The binder in this run covers a patch of large ribosomal subunit protein uL23, from Candidatus Gottesmanbacteria, where the N-terminal helix, a short strand and two other helical stretches come together. The surface is largely hydrophobic, with lysines and glutamates mixed in. Facing it are the strands of a 94-residue minibinder.

Target sequence: MIQQSLVLKKPVITEKSINDAARGVYTFEVDVKADKNIIRKTINEMFNVHVTKITTVRIKGKKRSAGKKRIAVFQPDRKKARVRLKSGEKISLFEVGQTK

Starting binder: DLSDNYLLTKGVFFSEEEDRFVPALVLIDKKKNTADIYVYDFDKNKYVFLKGADVELLSVDSNGRRAFRITHDGKTAYGQAYPIKESLEDALNQ

Here is the predicted structure of the unmutated complex.
């Protein structure tokens, strides 16, 4: 479970991802070093589901001035995973106050 | 193997305050319809019993997955867990 939480960081909740969830497609932020096979296994095990399709995209980090002390901060690269589940399966976390 | 009166479940909840998934173990007492929750503490690198938490089972789906709500210190979080066959001791030490 701990290694799974290092791979699968948080759900991505946007207008697009909420609409996708109604169609059985879920979006997560994942460890940038995780490949599709590890991500699929992690989601299957964490939520007890069967991922049938997965795509990933790496989002380049950028430099920002952050905080009130004007310190330059490099934001690291991020990775998103978009997964489709077996028909009839769903992830309940996306359903609480967010279905349809 | 746990007794027939208890069901150990393993899952996660999303913590808005920490902006991340947090691993959890939810031990359900089927006779009393109550549950204890252990949450992973990333600073201590171990599961800790969440004292004073109110754990409510919201639903059980056709695959046996449980949706639950945790209220603790006036804050509410939602999670999902599924049954496992490990003992509580083994699960806490992972």
């Amino acid at each position: 479970m701990i290694q799974q939480s290092l791979v699968l960081k948080k759900p991505v909740i946007t207008e697009k991802s909420i609409n996708d969830a109604a169609r059985g497609v879920y979006t997560f932020e994942v460890d940038v070093k995780a490949d599709k096979n590890i991500i699929r296994k992690t989601i299957n095990e964490m939520f007890n589901v069967h991922v049938t399709k997965i795509t990933t995209v790496r989002i380049k980090g950028k430099k920002r001035s952050a905080g009130k002390k004007r310190i330059a901060v490099f934001q690291p690269d991020r990775k998103k995973a978009r997964v489709r589940l077996k028909s009839g399966e769903k992830i309940s976390l996306f359903e609480v106050g967010q279905t349809k | 193997d746990l007794s027939d009166n208890y069901l150990l479940t393993k899952g996660v909840f999303f913590s808005e305050e920490e902006d991340r998934f947090v691993p959890a173990l939810v031990l359900i007492d089927k006779k009393k319809n109550t549950a204890d929750i252990y949450v992973y503490d990333f600073d201590k690198n171990k599961y800790v019993f969440l004292k004073g938490a109110d754990v409510e089972l919201l639903s059980v789906d056709s695959n046996g997955r449980r949706a639950f709500r945790i209220t603790h210190d006036g804050k509410t979080a939602y999670g999902q867990a599924y049954p496992i066959k490990e003992s509580l001791e083994d699960a806490l030490n992972q």

At the outset, binder F21 nestles among target L8, K9, K10, P11, F28, F47 and L93, while binder D19 forms a salt bridge with target K10. Each variant is made from, and compared with, the best design so far, called the current lead. All structures and outcomes here are computed, and none has been checked in the lab.

The first variant combines K10→W, Y40→K and R65→I, and it comes out far behind in the prediction. The original side chains rest on target M1, I2 and the F47/N48 pair, respectively. The model cannot place the mutated binder reliably, and the blame cannot be pinned on one mutation.

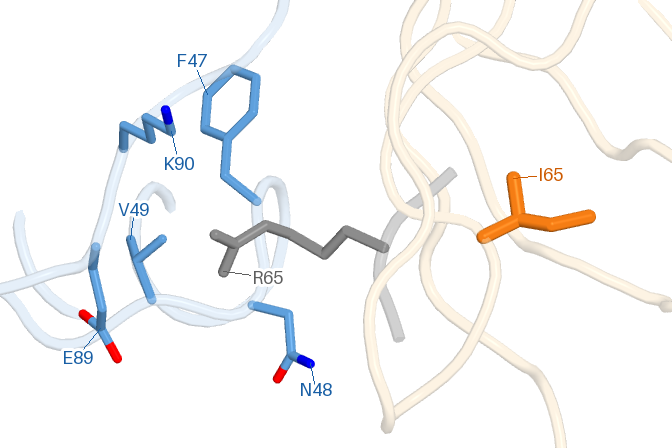
R65→I, laid onto the earlier pose, with the old side chain in gray, the new one in orange, and target residues including F47, N48 and E89 in blue. Each close-up shows one of several predicted models, with close polar atoms joined by dashes; some don't hold up in repeat predictions, and the text doesn't count them.

With F14→W, N63→E and Y82→R, the modelled interface deteriorates. Binder F14 originally lies against target P11, while the other two positions graze target N48 and E45. Tryptophan may be too bulky beside the proline, but there is no dependable new complex to inspect.

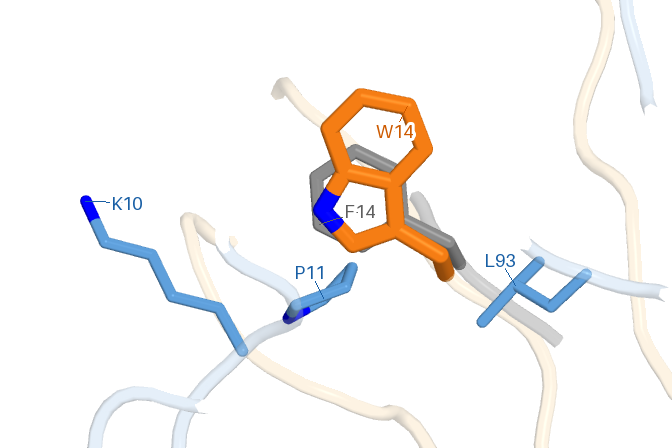
F14→W beside target K10, P11 and L93.

K10→F, Y47→I and Q94→L are together predicted to be very harmful. All three positions lie by the target's N-terminal M1 and I2, though only binder K10 makes substantial contact. The binding arrangement becomes uncertain, suggesting that greasy side chains do not automatically suit a greasy neighbourhood.

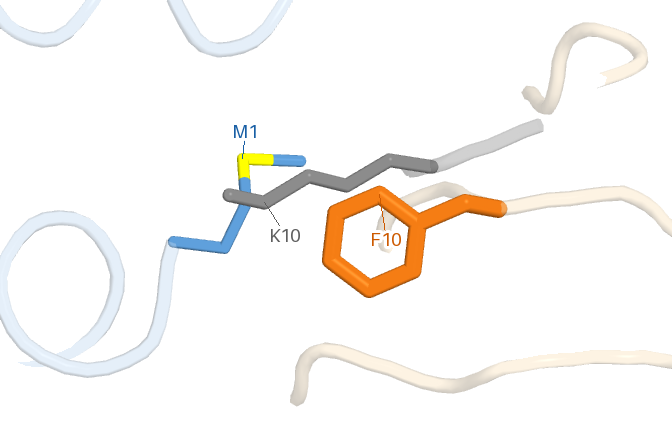
K10→F next to target M1.

Pairing K10→I with G79→K makes the design much less likely to bind, by the model. Binder K10 leans on target M1, and G79 just reaches target L93. A lysine may not fit where glycine sits, although no reliable complex emerges to show it.

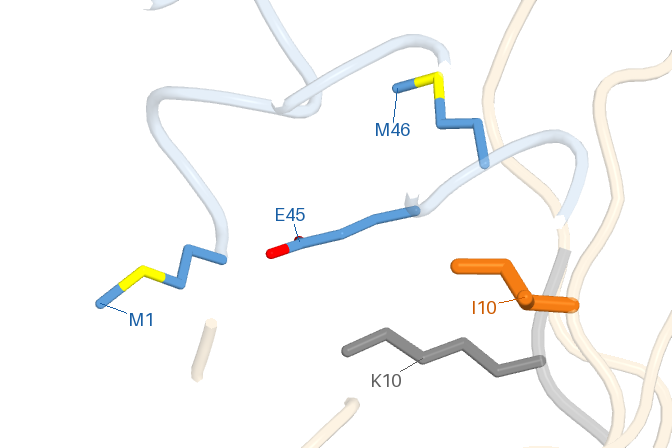
K10→I with target M1, E45 and M46.

N63→H with Y78→F is predicted to be harmless but no real gain, so the starting design remains the current lead. Phenylalanine keeps tyrosine's contact with target V96, implying that the hydroxyl is dispensable there. The histidine finds no steady partner.

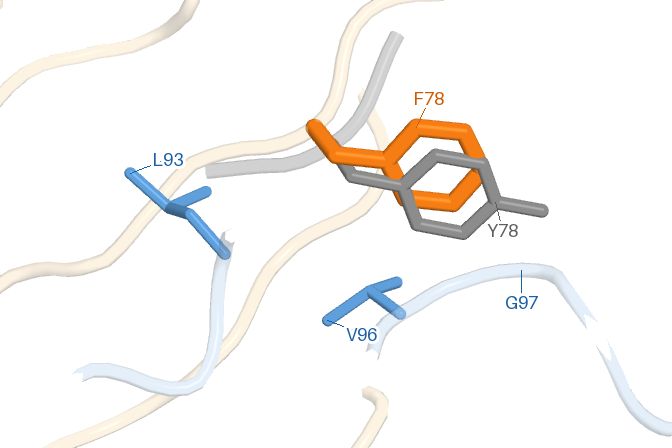
Y78→F near target L93, V96 and G97.

V48→E, S59→D and A67→L come out ahead in the prediction, and all three are carried forward. Where alanine only brushes target S92, leucine sits against it, and binder Q80 gains contact with target L93. Neither acidic residue touches the target consistently, so better filling at position 67 is a plausible explanation, though the leucine is not tested alone.

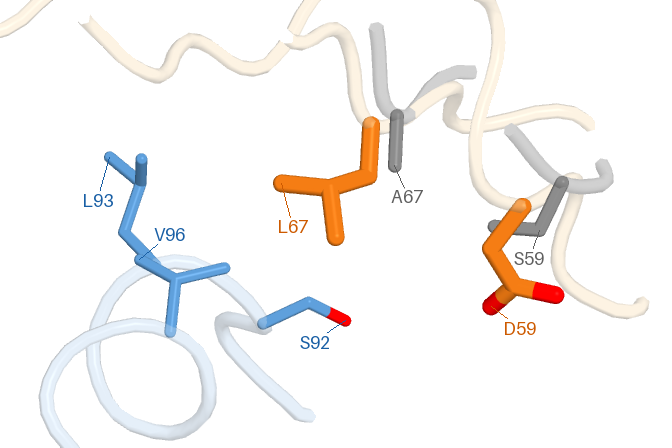
A67→L and S59→D, shown with target S92, L93 and V96.

With F21→I and L67→H, the modelled interface deteriorates sharply. In the current lead, F21 fills a hydrophobic hollow and hydrogen-bonds to target K9, backbone to backbone, while L67 meets target S92. The variant has no trustworthy placement. Isoleucine probably cannot fill the ring's space, and histidine may be too polar to replace leucine.

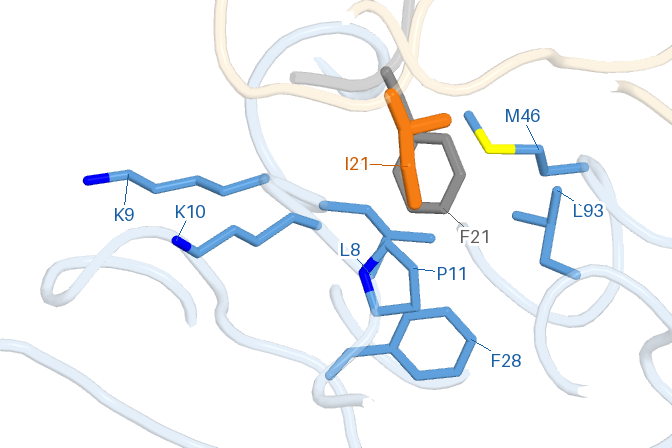
F21→I among target residues including L8, P11, F28 and L93.

A variant carrying N5→D and Y82→R falls far behind in the prediction. Binder Y82 lies against target M1, F47 and N48 in the current lead, and hydrogen-bonds to the backbone of target E45. Arginine keeps that bond and adds a salt bridge to E45, but loses the other contacts, and the binder shifts. Binder position 5 has no steady contact either way, so the charge pair seems a poor trade for aromatic packing.

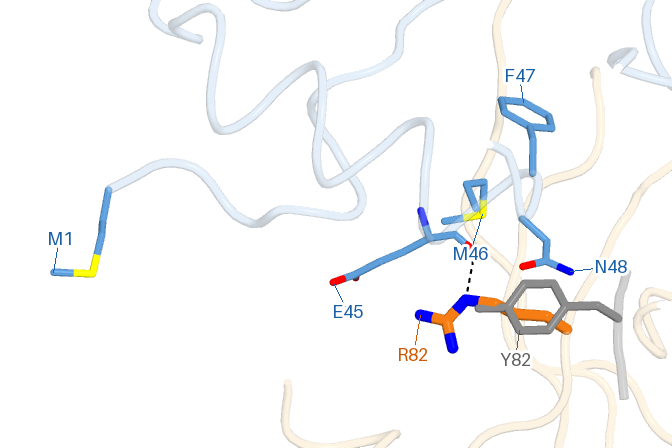
Y82→R alongside target M1, E45, F47 and N48.

S62→K and S87→T are predicted to be helpful, and both join the current lead. The new lysine only skims target G88, the threonine makes no consistent contact, and binder R65 loses its packing against target N48. These contacts do not explain the gain.

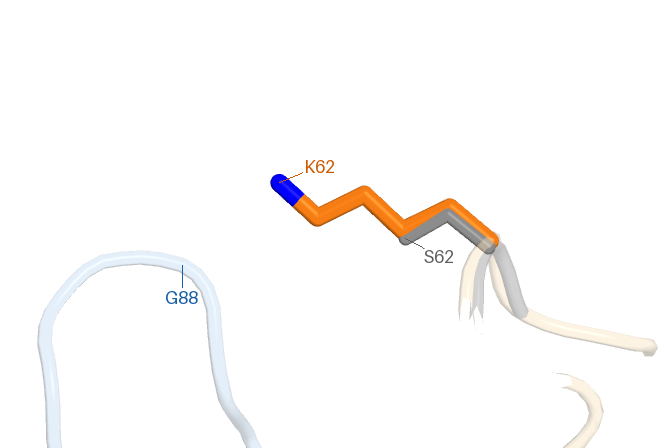
S62→K near target G88.

F14→V plus Y47→K leaves the binder much less likely to bind, by the model. Binder F14 covers target K10 and P11, and Y47 lightly touches target M1 and I2. Valine may be too short to stand in for the ring, but the model settles on no clear complex.

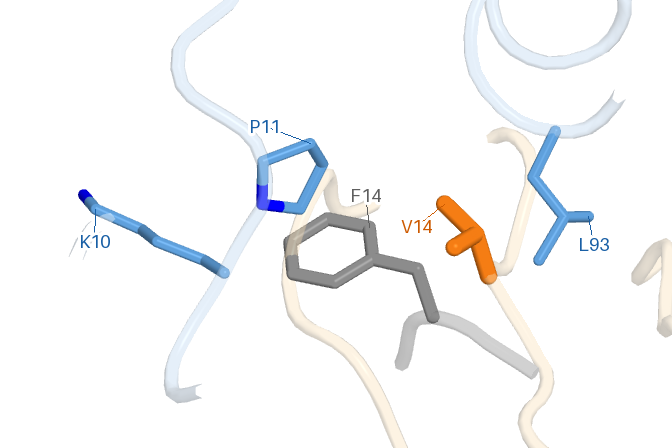
F14→V beside target K10, P11 and L93.

The combination K10→I, Y40→E and R65→P is predicted to be severely harmful. Binder K10 and Y40 contact target M1 and I2, while R65 now hydrogen-bonds to the backbone of target N48, rests on V49 and pairs with E89. Proline cannot supply those polar interactions and tends to disrupt strands. With the variant's placement uncertain, that is only one possible cause.

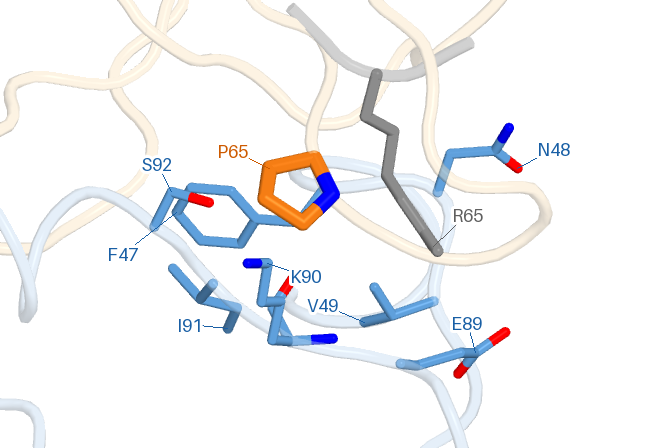
R65→P, laid onto the earlier pose, with target residues including N48, V49 and E89.

F42→Y, Y78→L and Y82→L come out far behind in the prediction. Binder F42 only grazes the target's first helix, whereas Y78 meets target V96 and Y82 lies over target M1, F47 and N48. Losing both tyrosine rings could be why no convincing complex forms.

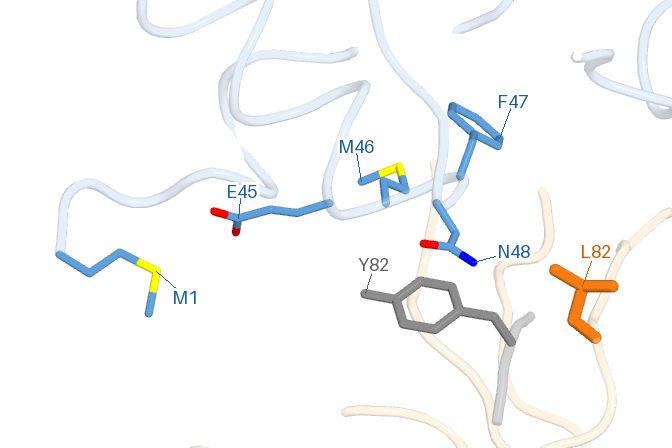
Y82→L with target M1, E45, F47 and N48.

With N63→L and A81→S, the modelled interface improves, and this variant becomes the current lead. Binder N63 had only a glancing contact with target E89, and neither new side chain steadily touches the target. Elsewhere, binder K10 gains a salt bridge to target E45, F21 reaches target M46, and Q80 meets target F47. The benefit appears indirect, perhaps a small change in how the strands sit.

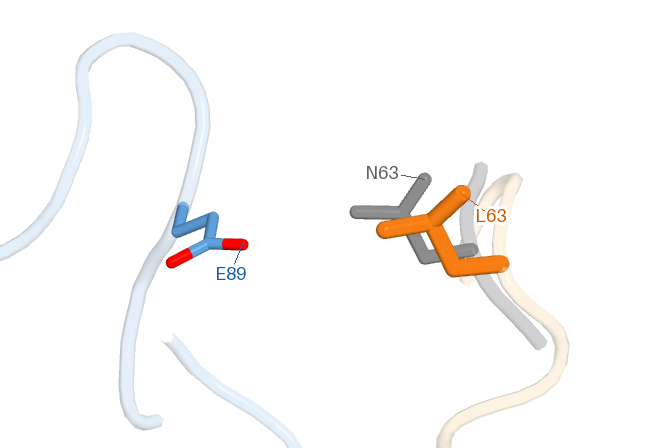
N63→L near target E89.

By the model, P23→H with Y78→V makes binding much less likely. Proline fits against target M1, I2 and S5, while histidine touches S5 and M46, and binder K10 and V12 lose hold of target M1. The salt bridge to target E45 also goes. Valine still reaches target V96 and adds L93, which makes the bulkier histidine the likelier culprit.

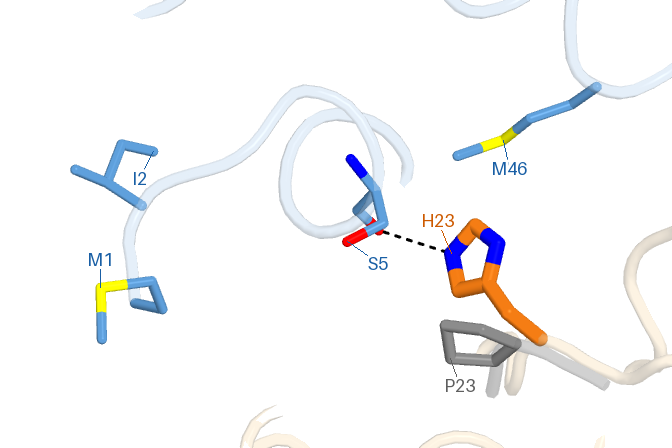
P23→H among target M1, I2, S5 and M46.

K10→R, R20→G and Y78→F are predicted to do considerable harm. Arginine keeps lysine's charge but loses its contacts with target M1 and E45. Binder R20's hydrogen bond to the backbone of target S5 disappears, and the glycine takes over F21's backbone bond to target K9. Since F78 still meets target V96 and was tolerated earlier, suspicion falls on the other two mutations.

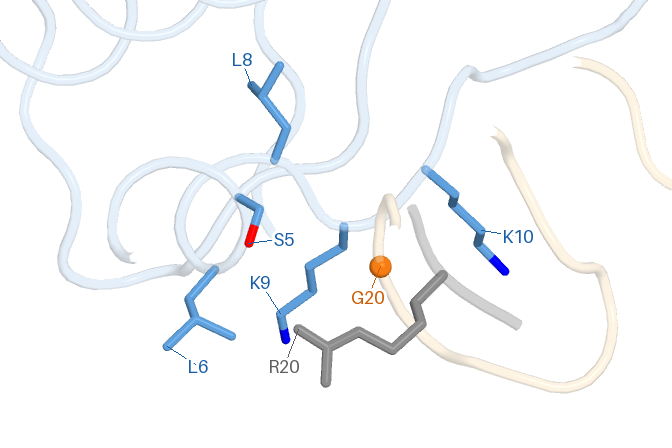
R20→G beside target S5, L6, L8, K9 and K10.

Combining F42→Y with Y82→R sends the design far behind in the prediction. The new tyrosine gains contact with target L6, but arginine retains only the bond to the backbone of target E45, giving up the ring's packing on E45, F47 and N48. Binder K10 and V12 again lose target M1. Every variant that replaces Y82 fares worse, though always with other mutations present.

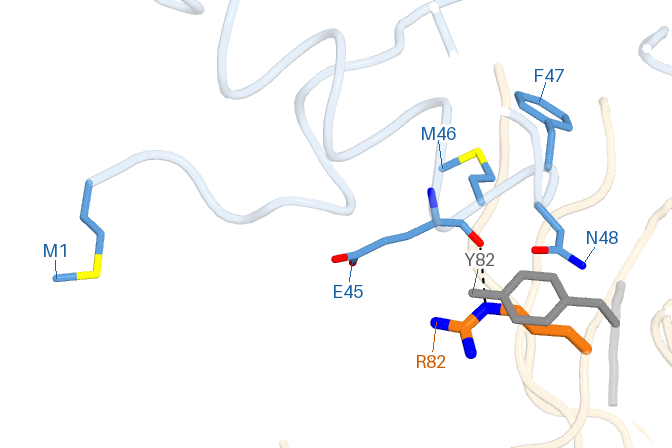
Y82→R with target M1, E45, M46, F47 and N48.

The best design overall carries V48→E, S59→D, S62→K, N63→L, A67→L, A81→S and S87→T. It comes out far ahead of the start in the prediction, and its interface is modelled with confidence.

Final binder: DLSDNYLLTKGVFFSEEEDRFVPALVLIDKKKNTADIYVYDFDKNKYEFLKGADVELLDVDKLGRRLFRITHDGKTAYGQSYPIKETLEDALNQ

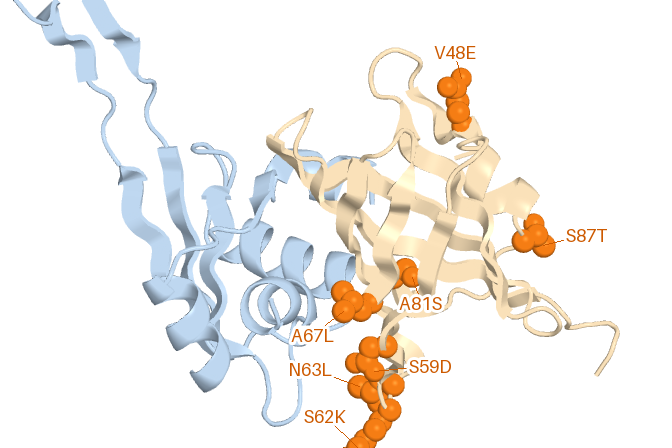
The final complex, with the target in pale blue, the binder in pale orange, and side chains that differ from the start as orange spheres.

For this target, the predictions favor a binder face rich in aromatic rings: F21 in the hollow around target F28, F47 and L93, F14 over target P11, Y82 across target E45, F47 and N48, and tyrosine or phenylalanine at 78 against target V96. Compact V12 and P23, along with Y40, fit the target's N-terminus, and leucine at 67 fills the space by target S92, L93 and V96.

Around that core, the favored polar contacts are salt bridges from binder K10 to target E45 and from binder D19 to target K10, plus hydrogen bonds from R20, R65 and Q80 to the target's backbone. Because mutations come in groups, the warnings are inferences: avoid trading the interface rings for aliphatic or charged side chains, replacing binder K10 or R65, and crowding binder positions 23 and 79.